User: How does this starting nanobody sit on its target, a META domain-containing protein from Alistipes onderdonkii?

Target: MSSADAPAASRGTSLPLVGTQWYLREMGGKTREMLGADSAAFTLVLSDSANLVAGSGAGNRFFGEYRCDLNMLSIRVQGRTQMFCPRLDSEDRYLRMLDSVKSYCIHADTLRLYDCHDREFAVFIGR

Nanobody: QVQLQESGGGLVQAGGSLRLSCAASGHTSSDFIDGWFRQAPGKEREFVGAIDSSSSFTSYADSVKDRFTISRDNAKNTVYLEMNNLKPEDTAVYYCAAIKLTTRGGLISEITAYWGQGTQVTVSS

Here is the predicted structure of the unmutated complex.
Amino acid sequence: MSSADAPAASRGTSLPLVGTQWYLREMGGKTREMLGADSAAFTLVLSDSANLVAGSGAGNRFFGEYRCDLNMLSIRVQGRTQMFCPRLDSEDRYLRMLDSVKSYCIHADTLRLYDCHDREFAVFIGR
Amino acid sequence: QVQLQESGGGLVQAGGSLRLSCAASGHTSSDFIDGWFRQAPGKEREFVGAIDSSSSFTSYADSVKDRFTISRDNAKNTVYLEMNNLKPEDTAVYYCAAIKLTTRGGLISEITAYWGQGTQVTVSS
């Protein structure tokens, strides 16, 4: 009965920032499809074990660190694998976008990221 | 259980060199990224550099780039940090870390970090 389990967001609470598997919906006005990535690309997960982040870009896996306090969020991408991928430019853009985050909000399953001018520049959907 | 032990710290004059080692047990290299972090008194821990299990990728903080080199010896399950041209601002406790990225269905779903106890590096002017 796979459909009997509803995520926490559908029951009236927002998904937590930490522990949720986030999938990019759009960044900088471009959808993930316009960035040329397949369905497994442009992901993000945060762990409260040592404040680490990791995920996939367009073809490489990456890791980094984060700090958060209330709605404040900063991410430092510290490294990635160096596999060839045809959309390396989109991957570079994604990782630079993560480095520029200043704050966030979550409503239900939707994570929104903001820059230092309170402008939204990325939207993620939680599993 | 993953256990990490740093060694090689000490007191060195500015401009000098040190080599840190991090011996690991209970760790397979295929699922881990190995890294070095440091923490100076009164400051937050900061990233120094990382190397993946295949040694196909290395990364360094800007403050240590071109002065520090990470390498690993897979046979000894040991990661090294060669520190050259040391400066007083490099004074810190240095920690090695093993970072496991657990995948499910090809996607990273979990991050687990294992830390050593730290080794002191002091750079005198």

Advisor: It lies across the target's strands. In CDR3, I111 covers target V45, S47, L52, V53 and A54, I108 meets A54, G55 and R61, and L107 rests on Y23 and A40. Binder I33, F47, A50 and I99 gather around target F63, while CDR2's F57 and S59 reach target Q78 to R80. Numbering is sequential along each chain, not by an antibody scheme. Every structure and effect on binding here is computed, not measured.

User: What does the first trial, S59->L/L107->Y, do?

Advisor: It is predicted to diminish binding greatly, with no reliable placement on the target. Leucine cannot keep S59's hydrogen bond to the target Q78 backbone, and tyrosine may crowd target Y23. Either could be responsible, and the start remains the reference, our running best.

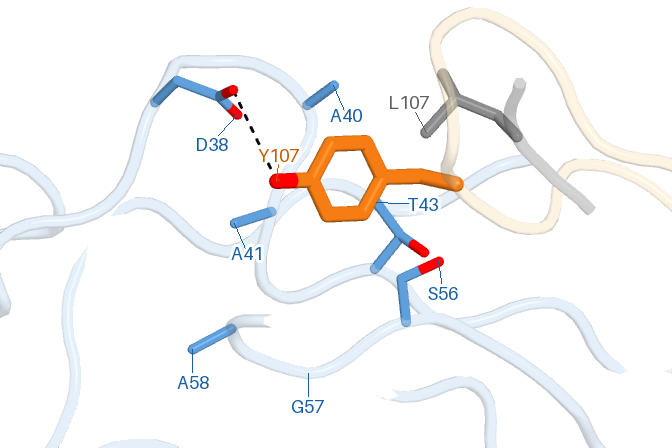
L107->Y near target A40, T43 and S56, with the old side chain gray, the new one orange and target residues blue. Each close-up shows one of several predicted models, with close polar atoms joined by dashes; only those that persist from model to model count as bonds in the text.

User: And E110->K/T112->Y/A113->V in CDR3?

Advisor: The set is predicted to be neutral and is not kept. Positions 110 and 112 have no stable contact before or after, and 113 still only grazes target S49 and L52. A new salt bridge from binder D62 to target R76 brings no net gain.

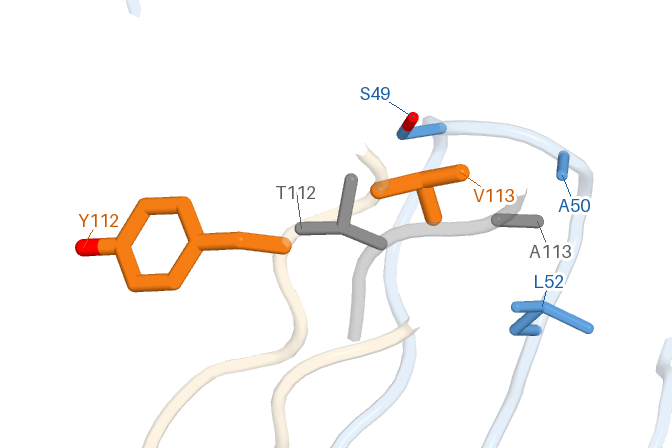
A113->V and T112->Y near target S49, A50 and L52.

User: How about I33->L/S55->G?

Advisor: This ranks better and becomes the reference. L33, in CDR1, keeps the hydrophobic contact with target F63, position 55 stays off the target, and binder L107 adds contact with target T43. Leucine's shape may suit the ring better, but the two swaps cannot be separated.

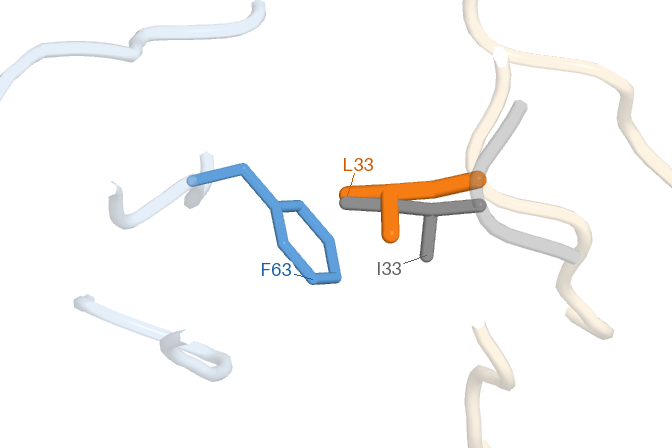
I33->L beside target F63.

User: What comes of E110->G/A113->V?

Advisor: Predicted binding is essentially unchanged, so the reference stands. Position 110 still skims target V45, and 113 trades a backbone hydrogen bond to target S49 for close contact with it. Small gains elsewhere may offset losses such as the salt bridge from binder E44 to target R67.

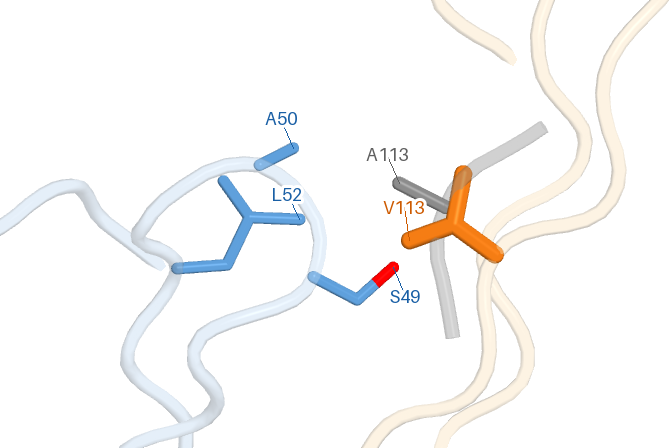
A113->V near target S49, A50 and L52.

User: What about A50->V/F57->I/G106->P?

Advisor: The combination is computed to be unfavorable. Binder V50 still meets target F63 and P106 reaches target A40, but I57 gives up F63, G79 and R80, touching T81 and Q82 instead. Losing the broad aromatic face is a plausible cost, though L107 also leaves target T43.

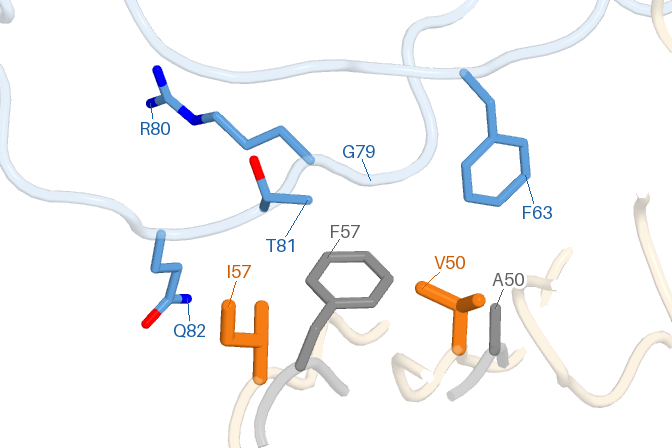
F57->I and A50->V among target F63, G79, R80, T81 and Q82.

User: How does F57->D/S59->L/I99->F/A113->H fare?

Advisor: It ranks far worse, and the complex cannot be modelled with confidence. Aspartate replaces a well-seated ring with a charge, the S59 hydroxyl goes, and larger side chains arrive where I99 met target L52 and A113 met target S49. No single cause stands out.

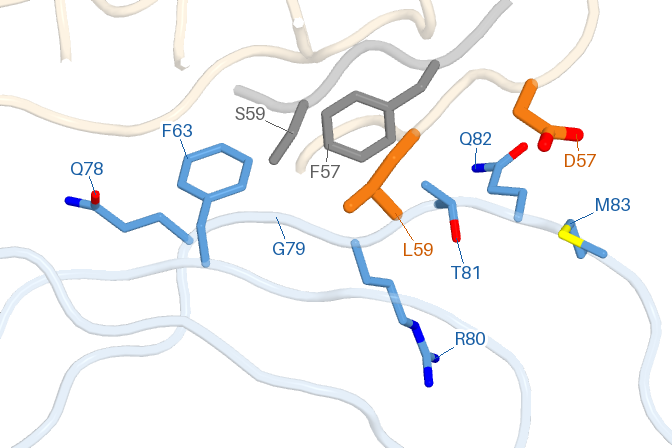
F57->D and S59->L near target F63 and Q78 to M83.

User: And G106->E/L107->R/I111->T/T112->G?

Advisor: These are predicted to be strongly deleterious, leaving the binding mode uncertain. Threonine is smaller and more polar than I111, so probably a poor cover for target V45, L52 and A54. Arginine also puts a charge where L107 lay against target Y23 and T43.

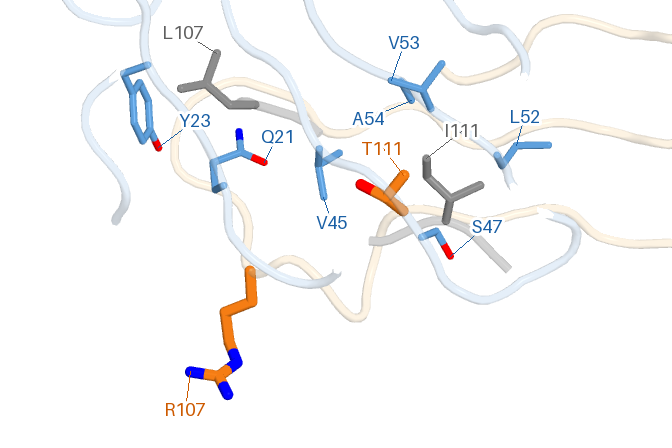
I111->T and L107->R near target Y23, V45, L52 and A54.

User: What happens with A50->K/S59->L/T112->S?

Advisor: Predicted binding drops sharply, and no dependable pose emerges. Binder A50 sits against target F63, where a long, charged lysine probably fits badly. S59->L again accompanies a large loss, but again has company.

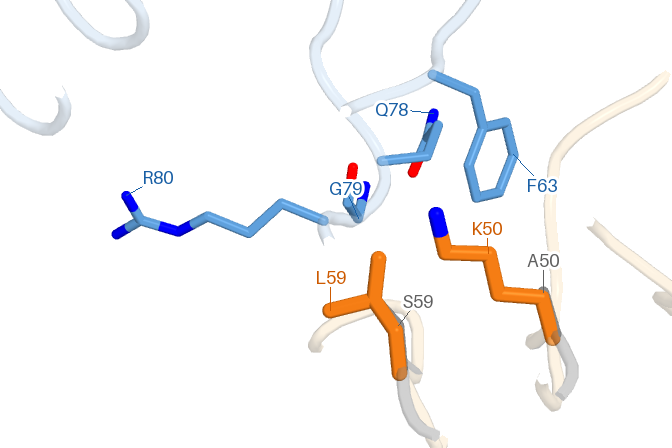
S59->L and A50->K, laid onto the reference pose, near target F63 and Q78 to R80.

User: What of I99->L/G106->A/I108->L/A113->G?

Advisor: They rank much worse, without a trustworthy pose. I108 had lain on target A54, G55 and R61, its backbone hydrogen-bonded to Q21, and I99 had met target L52. The chemistry hardly changes, so side-chain branching or the loop's backbone preferences may matter.

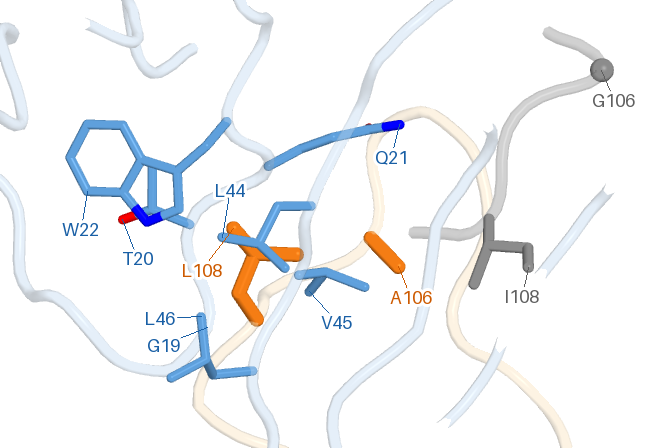
I108->L and G106->A, laid onto the reference pose, near target Q21, W22 and V45.

User: How does S53->R/L107->V/E110->G/A113->V do?

Advisor: It is predicted to boost binding, and all four swaps enter the reference. The shorter V107 keeps target Y23 and T43 and adds A40, while binder S59 gains a hydrogen bond to target Q78. R53 makes no lasting contact. Since E110->G/A113->V was neutral on the same reference, the gain probably involves V107, R53 or both.

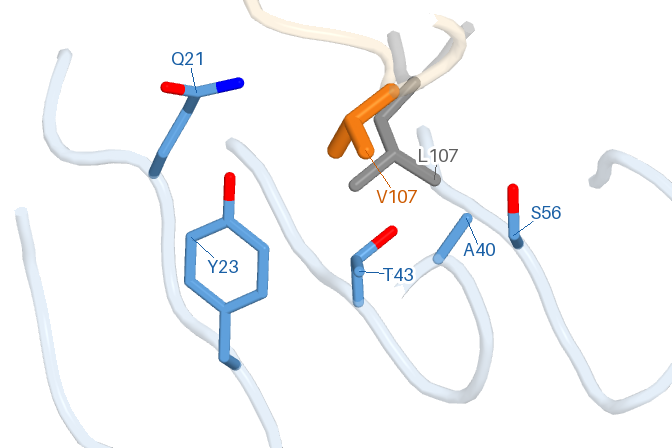
L107->V among target Q21, Y23, A40, T43 and S56.

User: And F57->I/S59->Q/G110->E/I111->Q?

Advisor: The result is computed to be highly unfavorable, with no convincing placement. Glutamate at 110 was tolerated earlier, so suspicion falls on the rest: the ring leaves target F63, a longer side chain faces target Q78, and a polar amide replaces I111 over target L52 and A54.

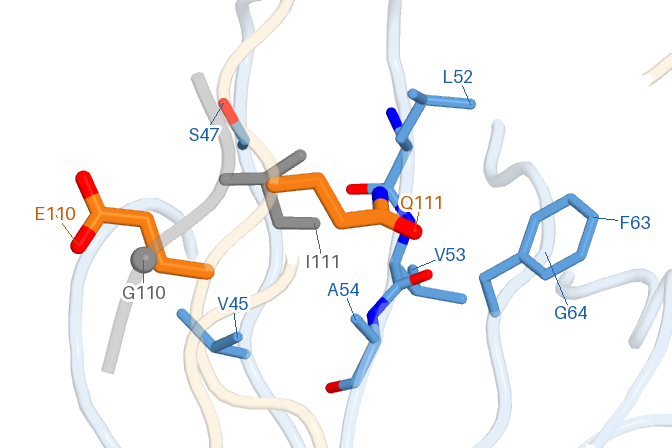
I111->Q and G110->E, laid onto the reference pose, near target V45, S47, L52 and A54.

User: What is the effect of F32->W/D52->A/T112->K?

Advisor: The trio is predicted to be beneficial and is carried into the reference. None of these positions, one in each CDR, touches the target consistently before or after, so contacts do not explain the gain. Loop shape or the added positive charge might contribute.

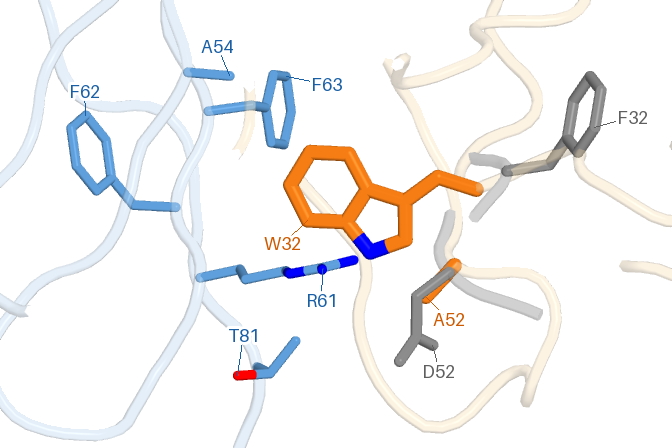
F32->W and D52->A, with target R61, F63 and T81.

User: What about R104->D/I111->R?

Advisor: It ranks far worse, and its position on the target is unresolved. R104 only brushed target Q21, whereas I111 covered S47, L52, V53 and A54. A charge on that largely nonpolar patch is the likelier problem, though the reversal at 104 could add to it.

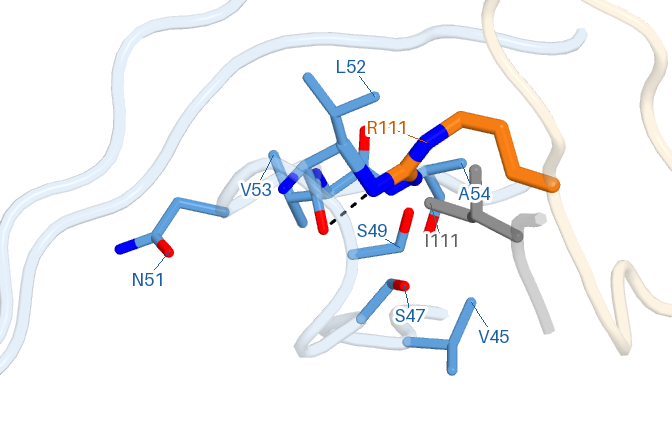
I111->R near target V45, S47, L52, V53 and A54.

User: And F57->M/S59->G/I99->V/L101->K?

Advisor: This is predicted to diminish binding severely. M57 leaves target F63, G79 and R80 for T81 and M83, G59 loses the hydrogen bonds to target Q78, V99 no longer reaches target L52, and K101 makes no stable contact. Binder I108 also loses target Q21 and G55, suggesting a disturbance across the interface.

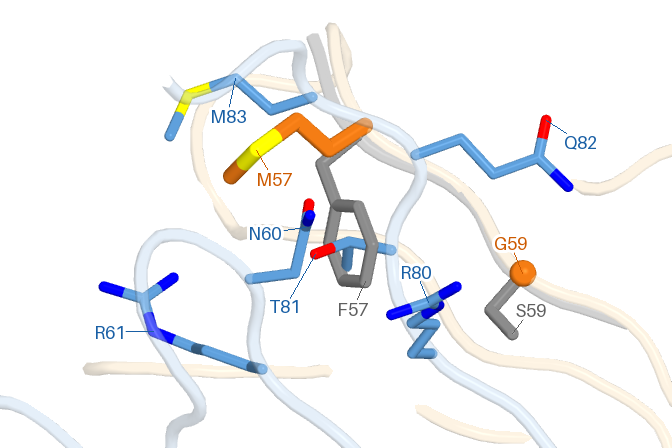
F57->M and S59->G, with the old binder laid onto the new pose, near target R80 to M83.

User: How does L101->N/S109->D/G110->I turn out?

Advisor: It ranks worse. N101 hydrogen-bonds to target R61 and the F62 backbone, D109 bonds to target Q21 and T43 and forms a salt bridge with R61, and I110 only grazes R61. However, binder V107 trades its snug fit on target Y23 for a backbone bond, and I108 loses target Q21 and G55. The new polar contacts apparently do not repay those losses.

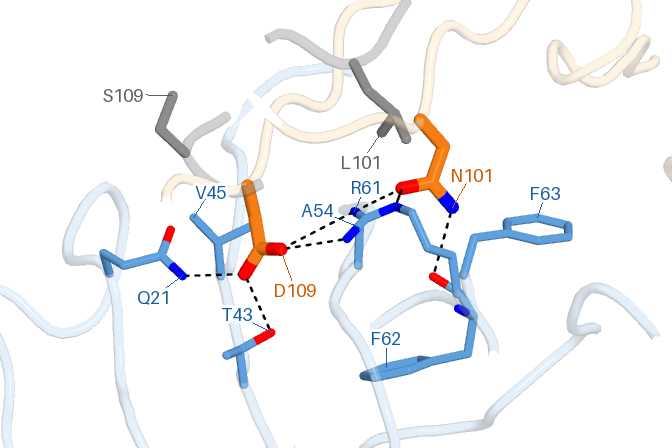
S109->D and L101->N among target Q21, T43, R61 and F62.

User: What does R53->W/V107->A/G110->P give?

Advisor: It is computed to be very unfavorable, and the pose moves. A107 only skims target Q21 and Y23, W53 and P110 have no stable contacts, and I108 loses target Q21, G55 and R61. Alanine may be too small to hold the loop down, or proline may distort it.

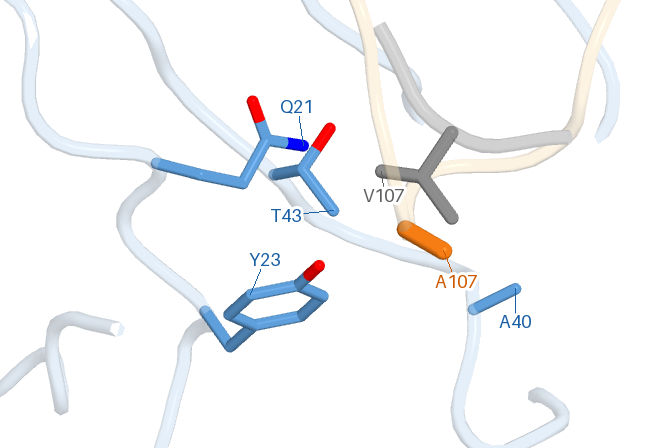
V107->A near target Q21, Y23, A40 and T43.

User: And W32->F/A50->Y/I108->F/G110->Y?

Advisor: The set is predicted to be highly deleterious, yielding no credible complex. Phenylalanine at 32 was tolerated before. More likely, the new rings lack room where binder A50 meets target F63 and I108 lies over target A54 and G55.

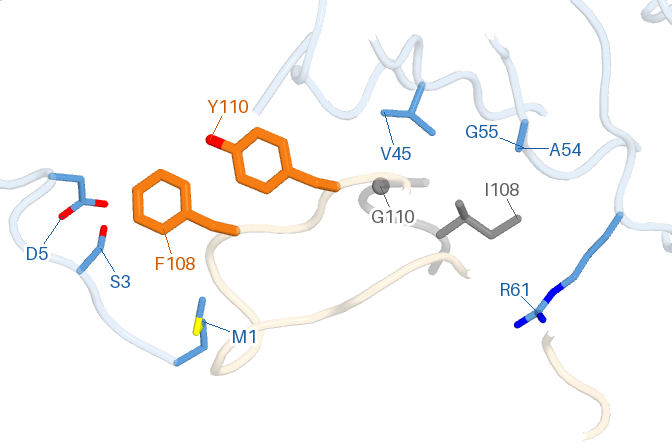
I108->F and G110->Y, laid onto the reference pose, near target V45, A54, G55 and R61.

User: Which design comes out best, and what does this target want?

Advisor: The best carries F32->W/I33->L/D52->A/S53->R/S55->G/L107->V/E110->G/T112->K/A113->V. It ranks far better than the start and its interface is confidently predicted, though real binding is unknown.

Final design: QVQLQESGGGLVQAGGSLRLSCAASGHTSSDWLDGWFRQAPGKEREFVGAIARSGSFTSYADSVKDRFTISRDNAKNTVYLEMNNLKPEDTAVYYCAAIKLTTRGGVISGIKVYWGQGTQVTVSS

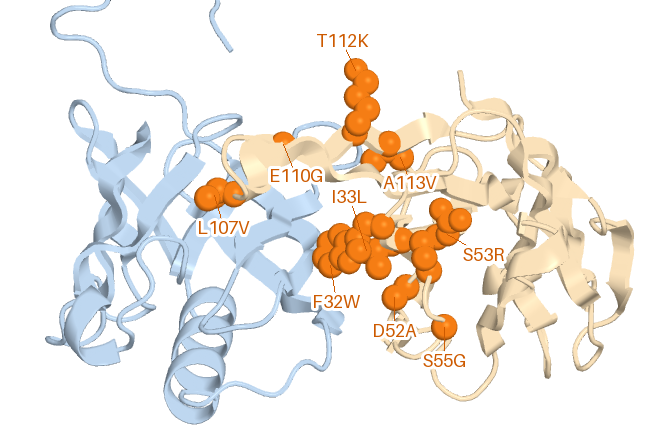
The final complex, target pale blue and binder pale orange, with side chains that differ from the start as orange spheres.

The predictions favor medium-sized aliphatic side chains in CDR3: I111 over target L52, V53 and A54, I108 over A54, G55 and R61, V107 against Y23 and A40, and I99 against L52. The backbone hydrogen bonds from binder I111 to target S47 and binder I108 to target Q21 look worth preserving. Around target F63, they favor binder L33, a small A50 and aromatic F47 and F57, with the S59 hydroxyl bonding to target Q78.

Every trial altering binder 50, 57, 59, 99, 108 or 111 ranks worse, although no swap is tested alone. Positions 110, 112 and 113 tolerate some variation. The predictions argue against polar or charged residues at 111, bulk at 50 or 108, losing the ring at 57, and adding hydrogen bonds at the expense of CDR3's hydrophobic fit.